# Substitutions in a minibinder against a PTS EIIA type-2 domain

The target is a PTS EIIA type-2 domain-containing protein from Enterobacterales.

Target sequence: MQLNSLLDARLLHLHQAPLQRDVLFRQIAGQLLSEELVTESYADALIAREQDHPTAMPLETMGVAIPHVDIEHIRQPKLVVVTCPEGIEFYQAEDPELTMRVQVIFFLLLNEKDAHLEFLMKLISLFQKTDEMNQLLSSASREAVMQLLANNLA

Starting minibinder, 68 residues: QIEIESRSVYEFPFSDYTLIIVIVRVKYDGERYTLIFVFERDDDDDLYLAYVIAIDPDGDQEYEIEIN

Here is the predicted structure of the unmutated complex.
Amino acid sequence: MQLNSLLDARLLHLHQAPLQRDVLFRQIAGQLLSEELVTESYADALIAREQDHPTAMPLETMGVAIPHVDIEHIRQPKLVVVTCPEGIEFYQAEDPELTMRVQVIFFLLLNEKDAHLEFLMKLISLFQKTDEMNQLLSSASREAVMQLLANNLA
Amino acid sequence: QIEIESRSVYEFPFSDYTLIIVIVRVKYDGERYTLIFVFERDDDDDLYLAYVIAIDPDGDQEYEIEIN
């Protein structure tokens, strides 16, 4: 899979104001539907999936989440990145009874099984690089974030 | 000598399979490394280790370890 094709500056939402999780999900889903990247079923599937299988993970200096759906809801593979320094409340992947603040959200639009494995592996590896993640969260430059993502995910 | 400092397990179910990611922080010879184990569990509940990634303390080097 060519990982550069997943990256799109129009799908970067940097330094967003905090919202309730599902409000953010519906806003992002609306954009993706209008750009024909997902099916009409995507928004409900995304919300249900995160309720049933939360994806938030605590990192050394921040929280991240990787909301995703099964391939049937994706028309075109893409990565959406939302940063929110104040954080958004999610339930934790490892212990769904607990909540945490999430500052960086990666919406995974993947339509092939092999793409899931390869991309998720690279993303989890990026999560271990604290300086890179801090730069990602602090940056207000779409160009800088695009370069950081390309360097780590390609 | 290897000392396990922390361990996290994440499950990501999909229609036909589940990806299971285990992240282990270890201390080896005075240095801290991060090990990432990526498993795939198929429809028959058979578990396969697909990848092991080791990241050194600086985060600059990644080592993919092939599993037999």

The site has two parts. Binder strand 1 and the following loop run past target Glu94, Met57, Arg49, His68 and Asp70, combining backbone hydrogen bonds with side-chain packing. Strands 2 to 5 cover a mostly helical stretch of the target, where hydrophobic Leu117, Leu120, Met121 and Ile124 lie between Lys113 and Lys129.

Nothing here is measured: both the structures and the outcomes are computed predictions. Each variant is built on the best design so far, the template, and compared with it.

## 1. Ser15→Glu/Ile36→Arg

With Ser15→Glu/Ile36→Arg, predicted affinity falls sharply. In the template, loop residue Ser15 hydrogen-bonds to target Asp70, and Ile36 on strand 3 rests against target Ile124. The variant cannot be placed reliably, so its contacts are unknown. Either a carboxylate beside an aspartate or a charge on a hydrophobic patch could be responsible.

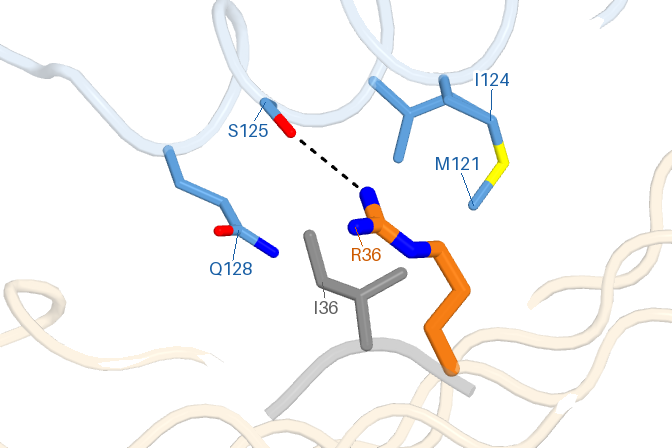
Ile36→Arg near target Met121, Ile124, Ser125 and Gln128, with the old side chain gray, the new one orange and target residues blue. Dashes in these pictures mark polar contacts in a single prediction; the discussion ignores those that don't recur across predictions.

## 2. Phe12→Ser/Leu19→Met

In the model, Phe12→Ser/Leu19→Met makes the binder far less sticky. Phe12 on strand 1 normally sits among target Thr55, Ile66, His68 and Leu120, while Leu19 on strand 2 meets target His116 and Leu117. No dependable complex emerges. Replacing a well-surrounded ring with a small polar group looks the likelier cause, though the substitutions are not separated.

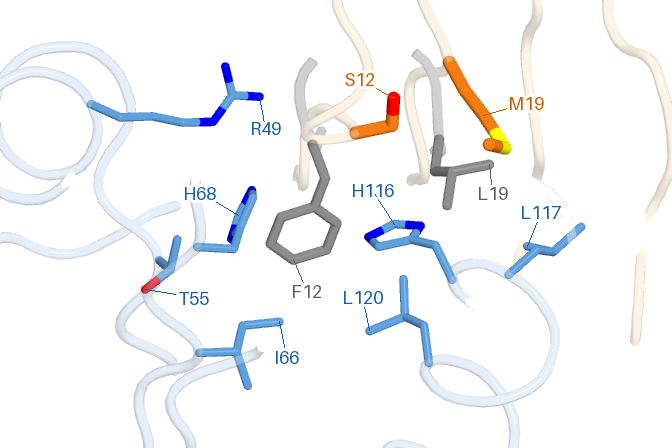
Phe12→Ser and Leu19→Met with target Ile66, His68, His116, Leu117 and Leu120.

## 3. Ser15→Thr/Leu19→Phe

Computationally, the binder carrying Ser15→Thr/Leu19→Phe binds comparably to the template, which is retained. Threonine preserves the hydroxyl and the hydrogen bonds to target Asp70. Phe19 keeps target His116 and Leu117 and also reaches Leu120, but the added contact brings no evident benefit.

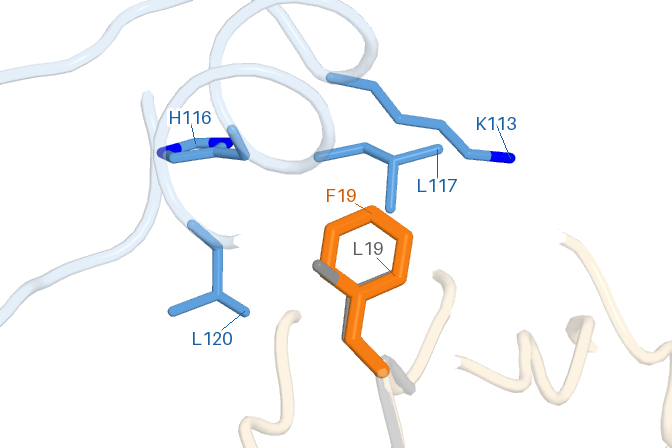
Leu19→Phe beside target Lys113, His116, Leu117 and Leu120.

## 4. Ser15→Tyr/Tyr51→Val

For Ser15→Tyr/Tyr51→Val, the predicted effect on binding is neutral. Tyr15 loses the side-chain hydrogen bond to target Asp70 but holds the backbone one. On strand 4, the smaller Val51 gives up target Leu117 and keeps Met121. Neither lost contact appears essential here, and the template is unchanged.

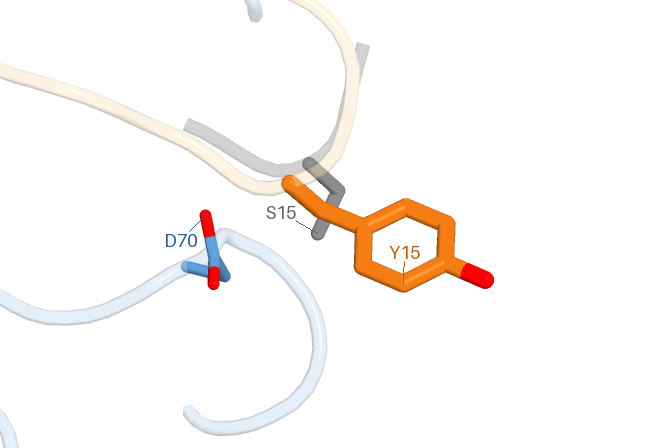
Ser15→Tyr next to target Asp70.

## 5. Ile21→Val/Thr34→Val

The Ile21→Val/Thr34→Val variant and the template are expected to bind about equally, so neither substitution is kept. Val21 on strand 2 is a carbon shorter but still reaches target Leu120 and Ile124. Val34 on strand 3, similar in shape to threonine, stays against target Gln128. Binder Glu40 also gains packing with target Lys113.

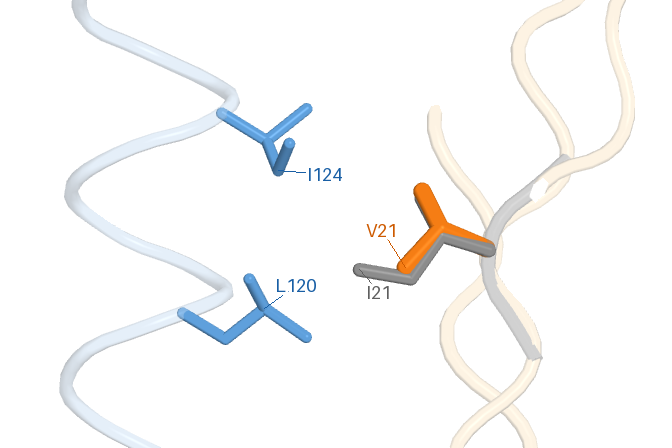
Ile21→Val facing target Leu120 and Ile124.

## 6. Ile21→Val/Ile23→Pro

With Ile21→Val/Ile23→Pro, modelled affinity falls. Pro23 loses target Ile124, and Val21 now only grazes that residue. Farther away, binder Val9 and Ser15 lose their backbone hydrogen bonds to target Glu94 and Asp70. Since Val21 is tolerated in variant 5, suspicion falls on proline, which lacks an amide hydrogen and may distort strand 2.

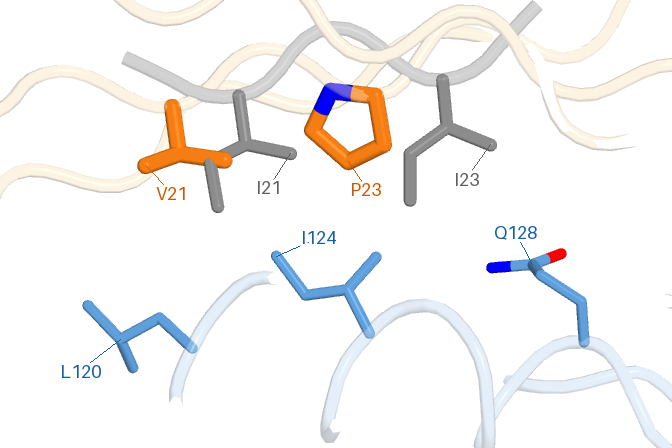
Ile23→Pro and Ile21→Val near target Leu120, Ile124 and Gln128.

## 7. Leu19→Trp/Ala50→Arg

Leu19→Trp/Ala50→Arg is predicted to make the binder stickier, and both enter the template. The broad indole of Trp19 keeps target His116 and Leu117 and adds Lys113 and Leu120. Arg50 on strand 4 lies against target Leu117, as alanine does.

Wider coverage of the helix plausibly outweighs the loss of binder Ile23's contact with target Ile124 and binder Glu62's salt bridge to target Lys129. The gain cannot be assigned to either substitution alone.

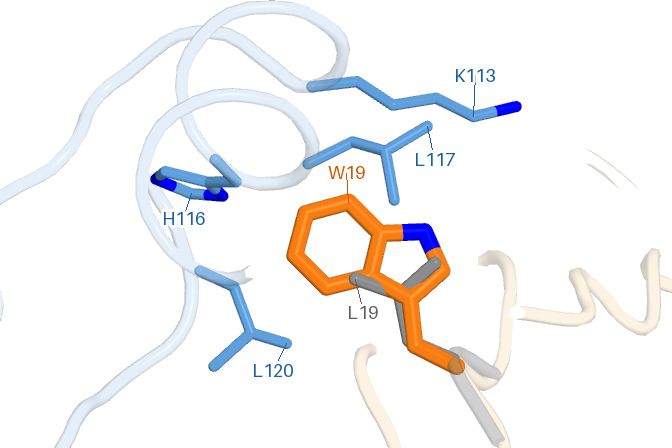
Leu19→Trp with target Lys113, His116, Leu117 and Leu120.

## 8. Pro13→Val/Ser15→Thr

Computationally, Pro13→Val/Ser15→Thr binds better than the template and replaces it. Val13 on strand 1 retains proline's backbone hydrogen bond to target Arg49 and its contact with target His53, and adds a backbone bond to target His68. Thr15 still bonds to target Asp70, while binder Phe14 picks up target Val69.

Valine suits a strand and supplies the amide hydrogen that proline lacks. That is the likelier explanation, given that Thr15 also appears in the neutral variant 3.

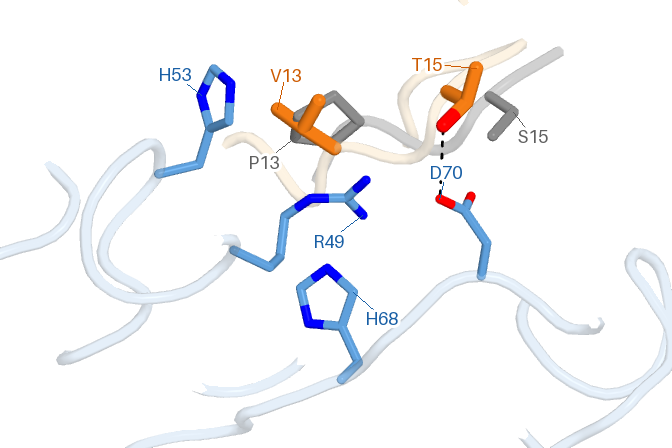
Pro13→Val and Ser15→Thr alongside target Arg49, His53, His68 and Asp70.

## 9. Ile36→Leu/Glu40→Gln

The prediction for Ile36→Leu/Glu40→Gln, both on strand 3, is unfavorable. Leu36 still meets target Ile124, but uncharged Gln40 loses the salt bridge to target Lys113 and finds no lasting replacement. Binder Trp19 also slips off target Leu120. The missing charge pair is the simplest explanation, although leucine may contribute.

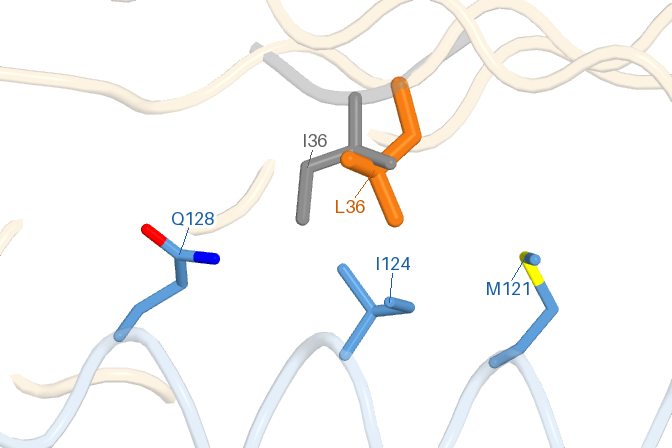
Ile36→Leu near target Met121, Ile124 and Gln128.

## 10. Val9→Lys/Phe14→Asp

Against the template, Val9→Lys/Phe14→Asp is expected to bind much more weakly. On strand 1, Lys9 loses the backbone hydrogen bond to target Glu94. Asp14 gives up the ring's contacts with target His68 and Val69 and brings a negative charge close to target Asp70.

Binder Val13's backbone bond to target His68 also disappears. A hydrogen bond from Asp14 to target His116 and a salt bridge from binder Asp16 to target Lys113 apparently cannot compensate.

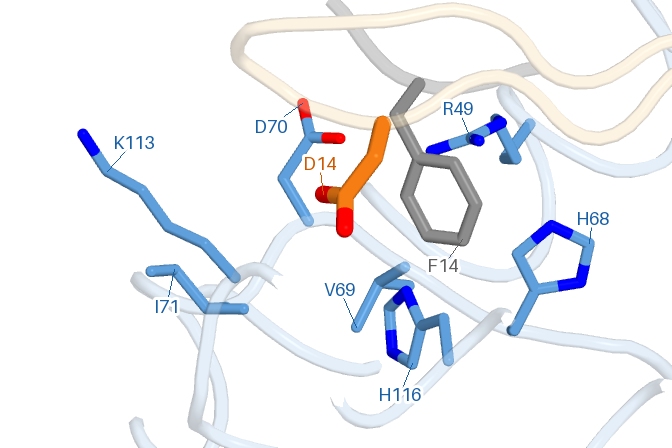
Phe14→Asp among target His68, Val69, Asp70, Lys113 and His116.

## 11. Tyr17→Phe/Val38→Ala

With Tyr17→Phe/Val38→Ala, predicted affinity rises, and both are carried forward. Phe17 on strand 2 stays against target Lys113 but, lacking the hydroxyl, no longer bonds to target His116. On strand 3, Val38 only brushes target Leu117 and Met121, whereas Ala38 settles against Met121.

Binder Ile36 gains target Met121 too, and binder Phe14 gains target Asp70. Trimming these side chains may let the sheet sit more snugly, though their separate contributions are unknown.

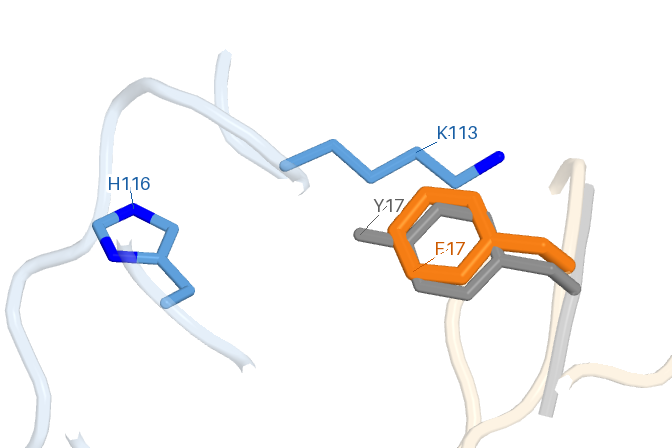
Tyr17→Phe beside target Lys113 and His116.

## 12. Ser8→Leu/Ile36→Phe

In the model, Ser8→Leu/Ile36→Phe leaves the binder much less sticky. Ser8 on strand 1 has only marginal contact with target Glu94, and Leu8 has no stable partner. Phe36 keeps target Ile124 but trades Met121 for Ser125 and Gln128. Meanwhile, binder Tyr10 loses target Ala93 and Glu94. The bulky ring may shift the whole sheet, or Leu8 may disturb strand 1 directly.

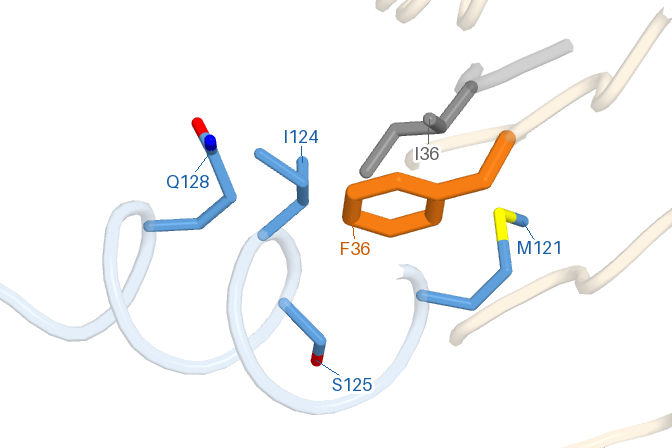
Ile36→Phe with target Met121, Ile124, Ser125 and Gln128.

## 13. Phe14→His/Ile36→Leu

Computationally, Phe14→His/Ile36→Leu binds much like the template and is not adopted. His14 keeps a flat ring against target His68, exchanging target Val69 and Asp70 for packing and a hydrogen bond with His116. Leu36 covers target Met121 and Ile124 just as isoleucine does, which strengthens the case against Gln40 in variant 9.

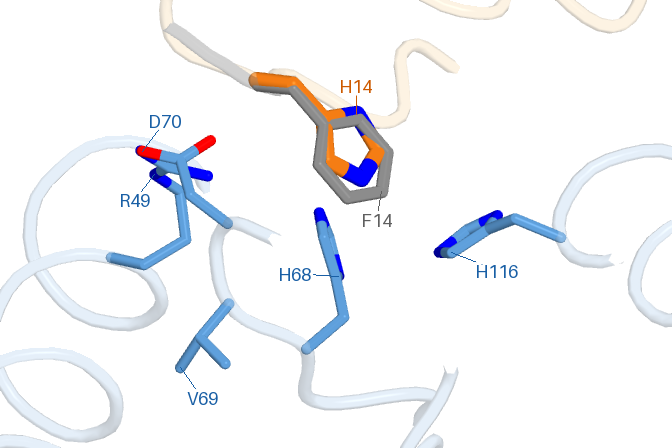
Phe14→His among target His68, Val69, Asp70 and His116.

## 14. Phe12→Leu/Phe14→Asn

For Phe12→Leu/Phe14→Asn, the predicted effect is strongly unfavorable. Leu12 touches the same target residues as phenylalanine, Ile66, His68 and Leu120, though it may fill the space less well. Asn14 retains target Asp70 but loses His68 and Val69. At least one of these strand 1 rings therefore seems important.

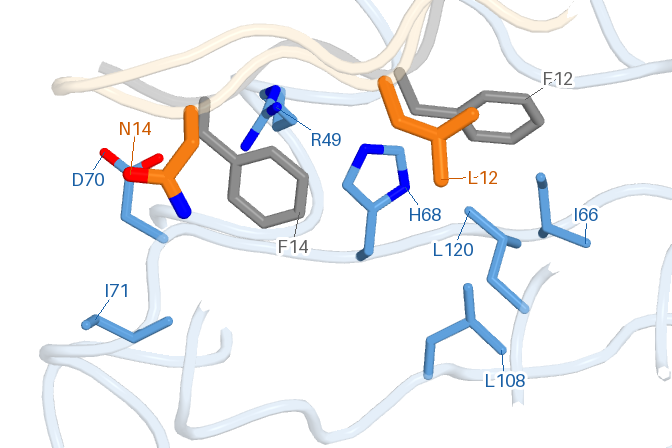
Phe12→Leu and Phe14→Asn near target Ile66, His68, Asp70 and Leu120.

## 15. Phe14→His/Thr34→Ile

The Phe14→His/Thr34→Ile variant is expected to bind about as well as the template, which stays. His14 again swaps target Val69 and Asp70 for a hydrogen bond and packing with His116, while holding His68. Ile34 makes fuller contact with target Gln128 than threonine does, without a clear net gain.

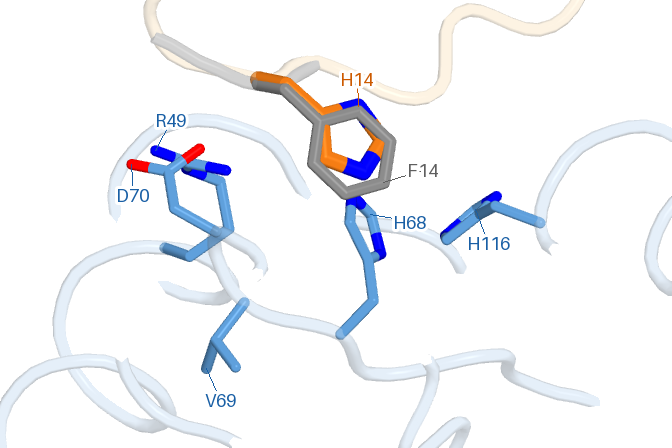
Phe14→His with target Arg49, His68, Val69, Asp70 and His116.

## 16. Tyr10→Leu/Arg50→Gln

With Tyr10→Leu/Arg50→Gln, computed affinity drops. Tyr10 on strand 1 spans target Met57, Ala93 and Glu94, whereas leucine reaches only Met57. Arg50 forms a salt bridge with target Asp114 in this template; glutamine loses it while remaining against target Leu117. Either the reduced surface or the missing charge could account for the drop.

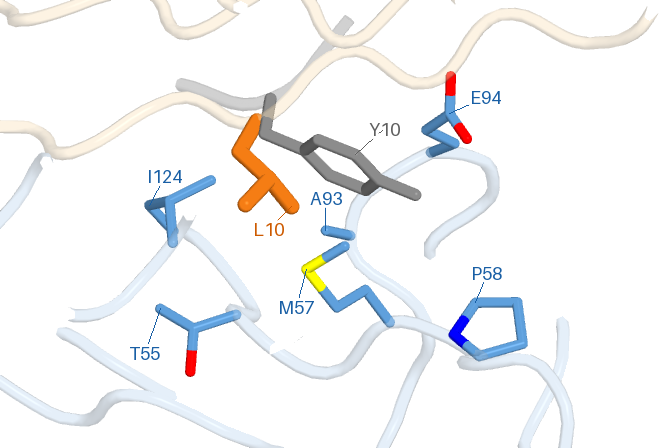
Tyr10→Leu near target Met57, Pro58, Ala93 and Glu94.

## 17. Phe14→His/Ile55→Leu

As modelled, Phe14→His/Ile55→Leu makes the binder neither noticeably more nor less sticky, so the template stands. His14 lies against target His68 and His116, this time without the hydrogen bond, suggesting that its ring matters more than that bond. Leu55 on strand 4 keeps target Gln128 and adds Ser125.

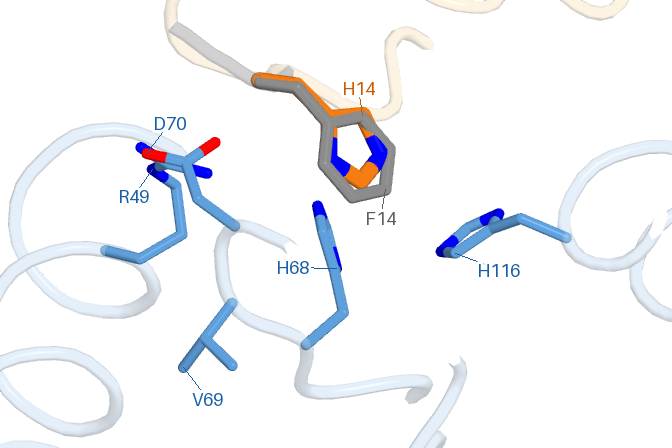
Phe14→His beside target His68, Val69, Asp70 and His116.

## 18. Val13→Phe/Phe17→Leu

Computationally, Val13→Phe/Phe17→Leu binds far worse than the template. Phe13 adds packing against target Arg49 but loses the backbone bond to target His68, and neighboring binder Phe14 loses target Val69 and Asp70. Leu17 scarcely reaches target Lys113. A large side chain at position 13 may displace strand 1, and losing the ring at 17 may also be costly.

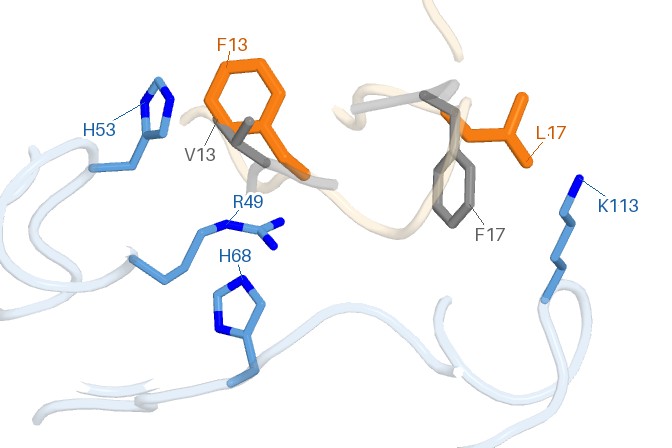
Val13→Phe and Phe17→Leu with target Arg49, His53, His68 and Lys113.

## The best design and what the target wants

The best design is variant 11, which carries Pro13→Val/Ser15→Thr/Tyr17→Phe/Leu19→Trp/Val38→Ala/Ala50→Arg. It is predicted to bind far better than the starting design, and its interface is modelled with confidence.

Final sequence: QIEIESRSVYEFVFTDFTWIIVIVRVKYDGERYTLIFAFERDDDDDLYLRYVIAIDPDGDQEYEIEIN

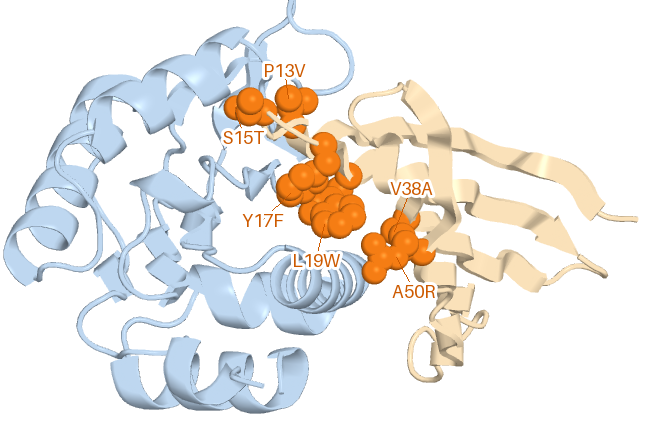
The whole final complex, with the target pale blue, the binder pale orange and side chains that differ from the start as orange spheres.

Along binder strand 1, the predictions favor an intact run of backbone hydrogen bonds, from Val9 to target Glu94, Val13 to target Arg49 and His68, and loop residue Thr15 to target Asp70. They also favor rings at binder positions 10, 12 and 14, with histidine tolerated at 14. Position 13 does best with valine among the residues tried, while 15 accepts serine, threonine or tyrosine.

Over the target helix, they favor aromatics at binder positions 17 and 19, a branched aliphatic residue at 21 and 36, and a small one at 38. Binder Glu40 and Arg50 border this patch with charges complementary to target Lys113 and Asp114. Binder positions 34, 51 and 55 appear more permissive.

The features to avoid are an acid near target Asp70, loss of the strand 1 rings or bordering salt bridges, proline within strand 2, a large ring at binder position 13 or 36, and arginine at 36. Because the substitutions come in pairs, each of these preferences is an inference from the predictions.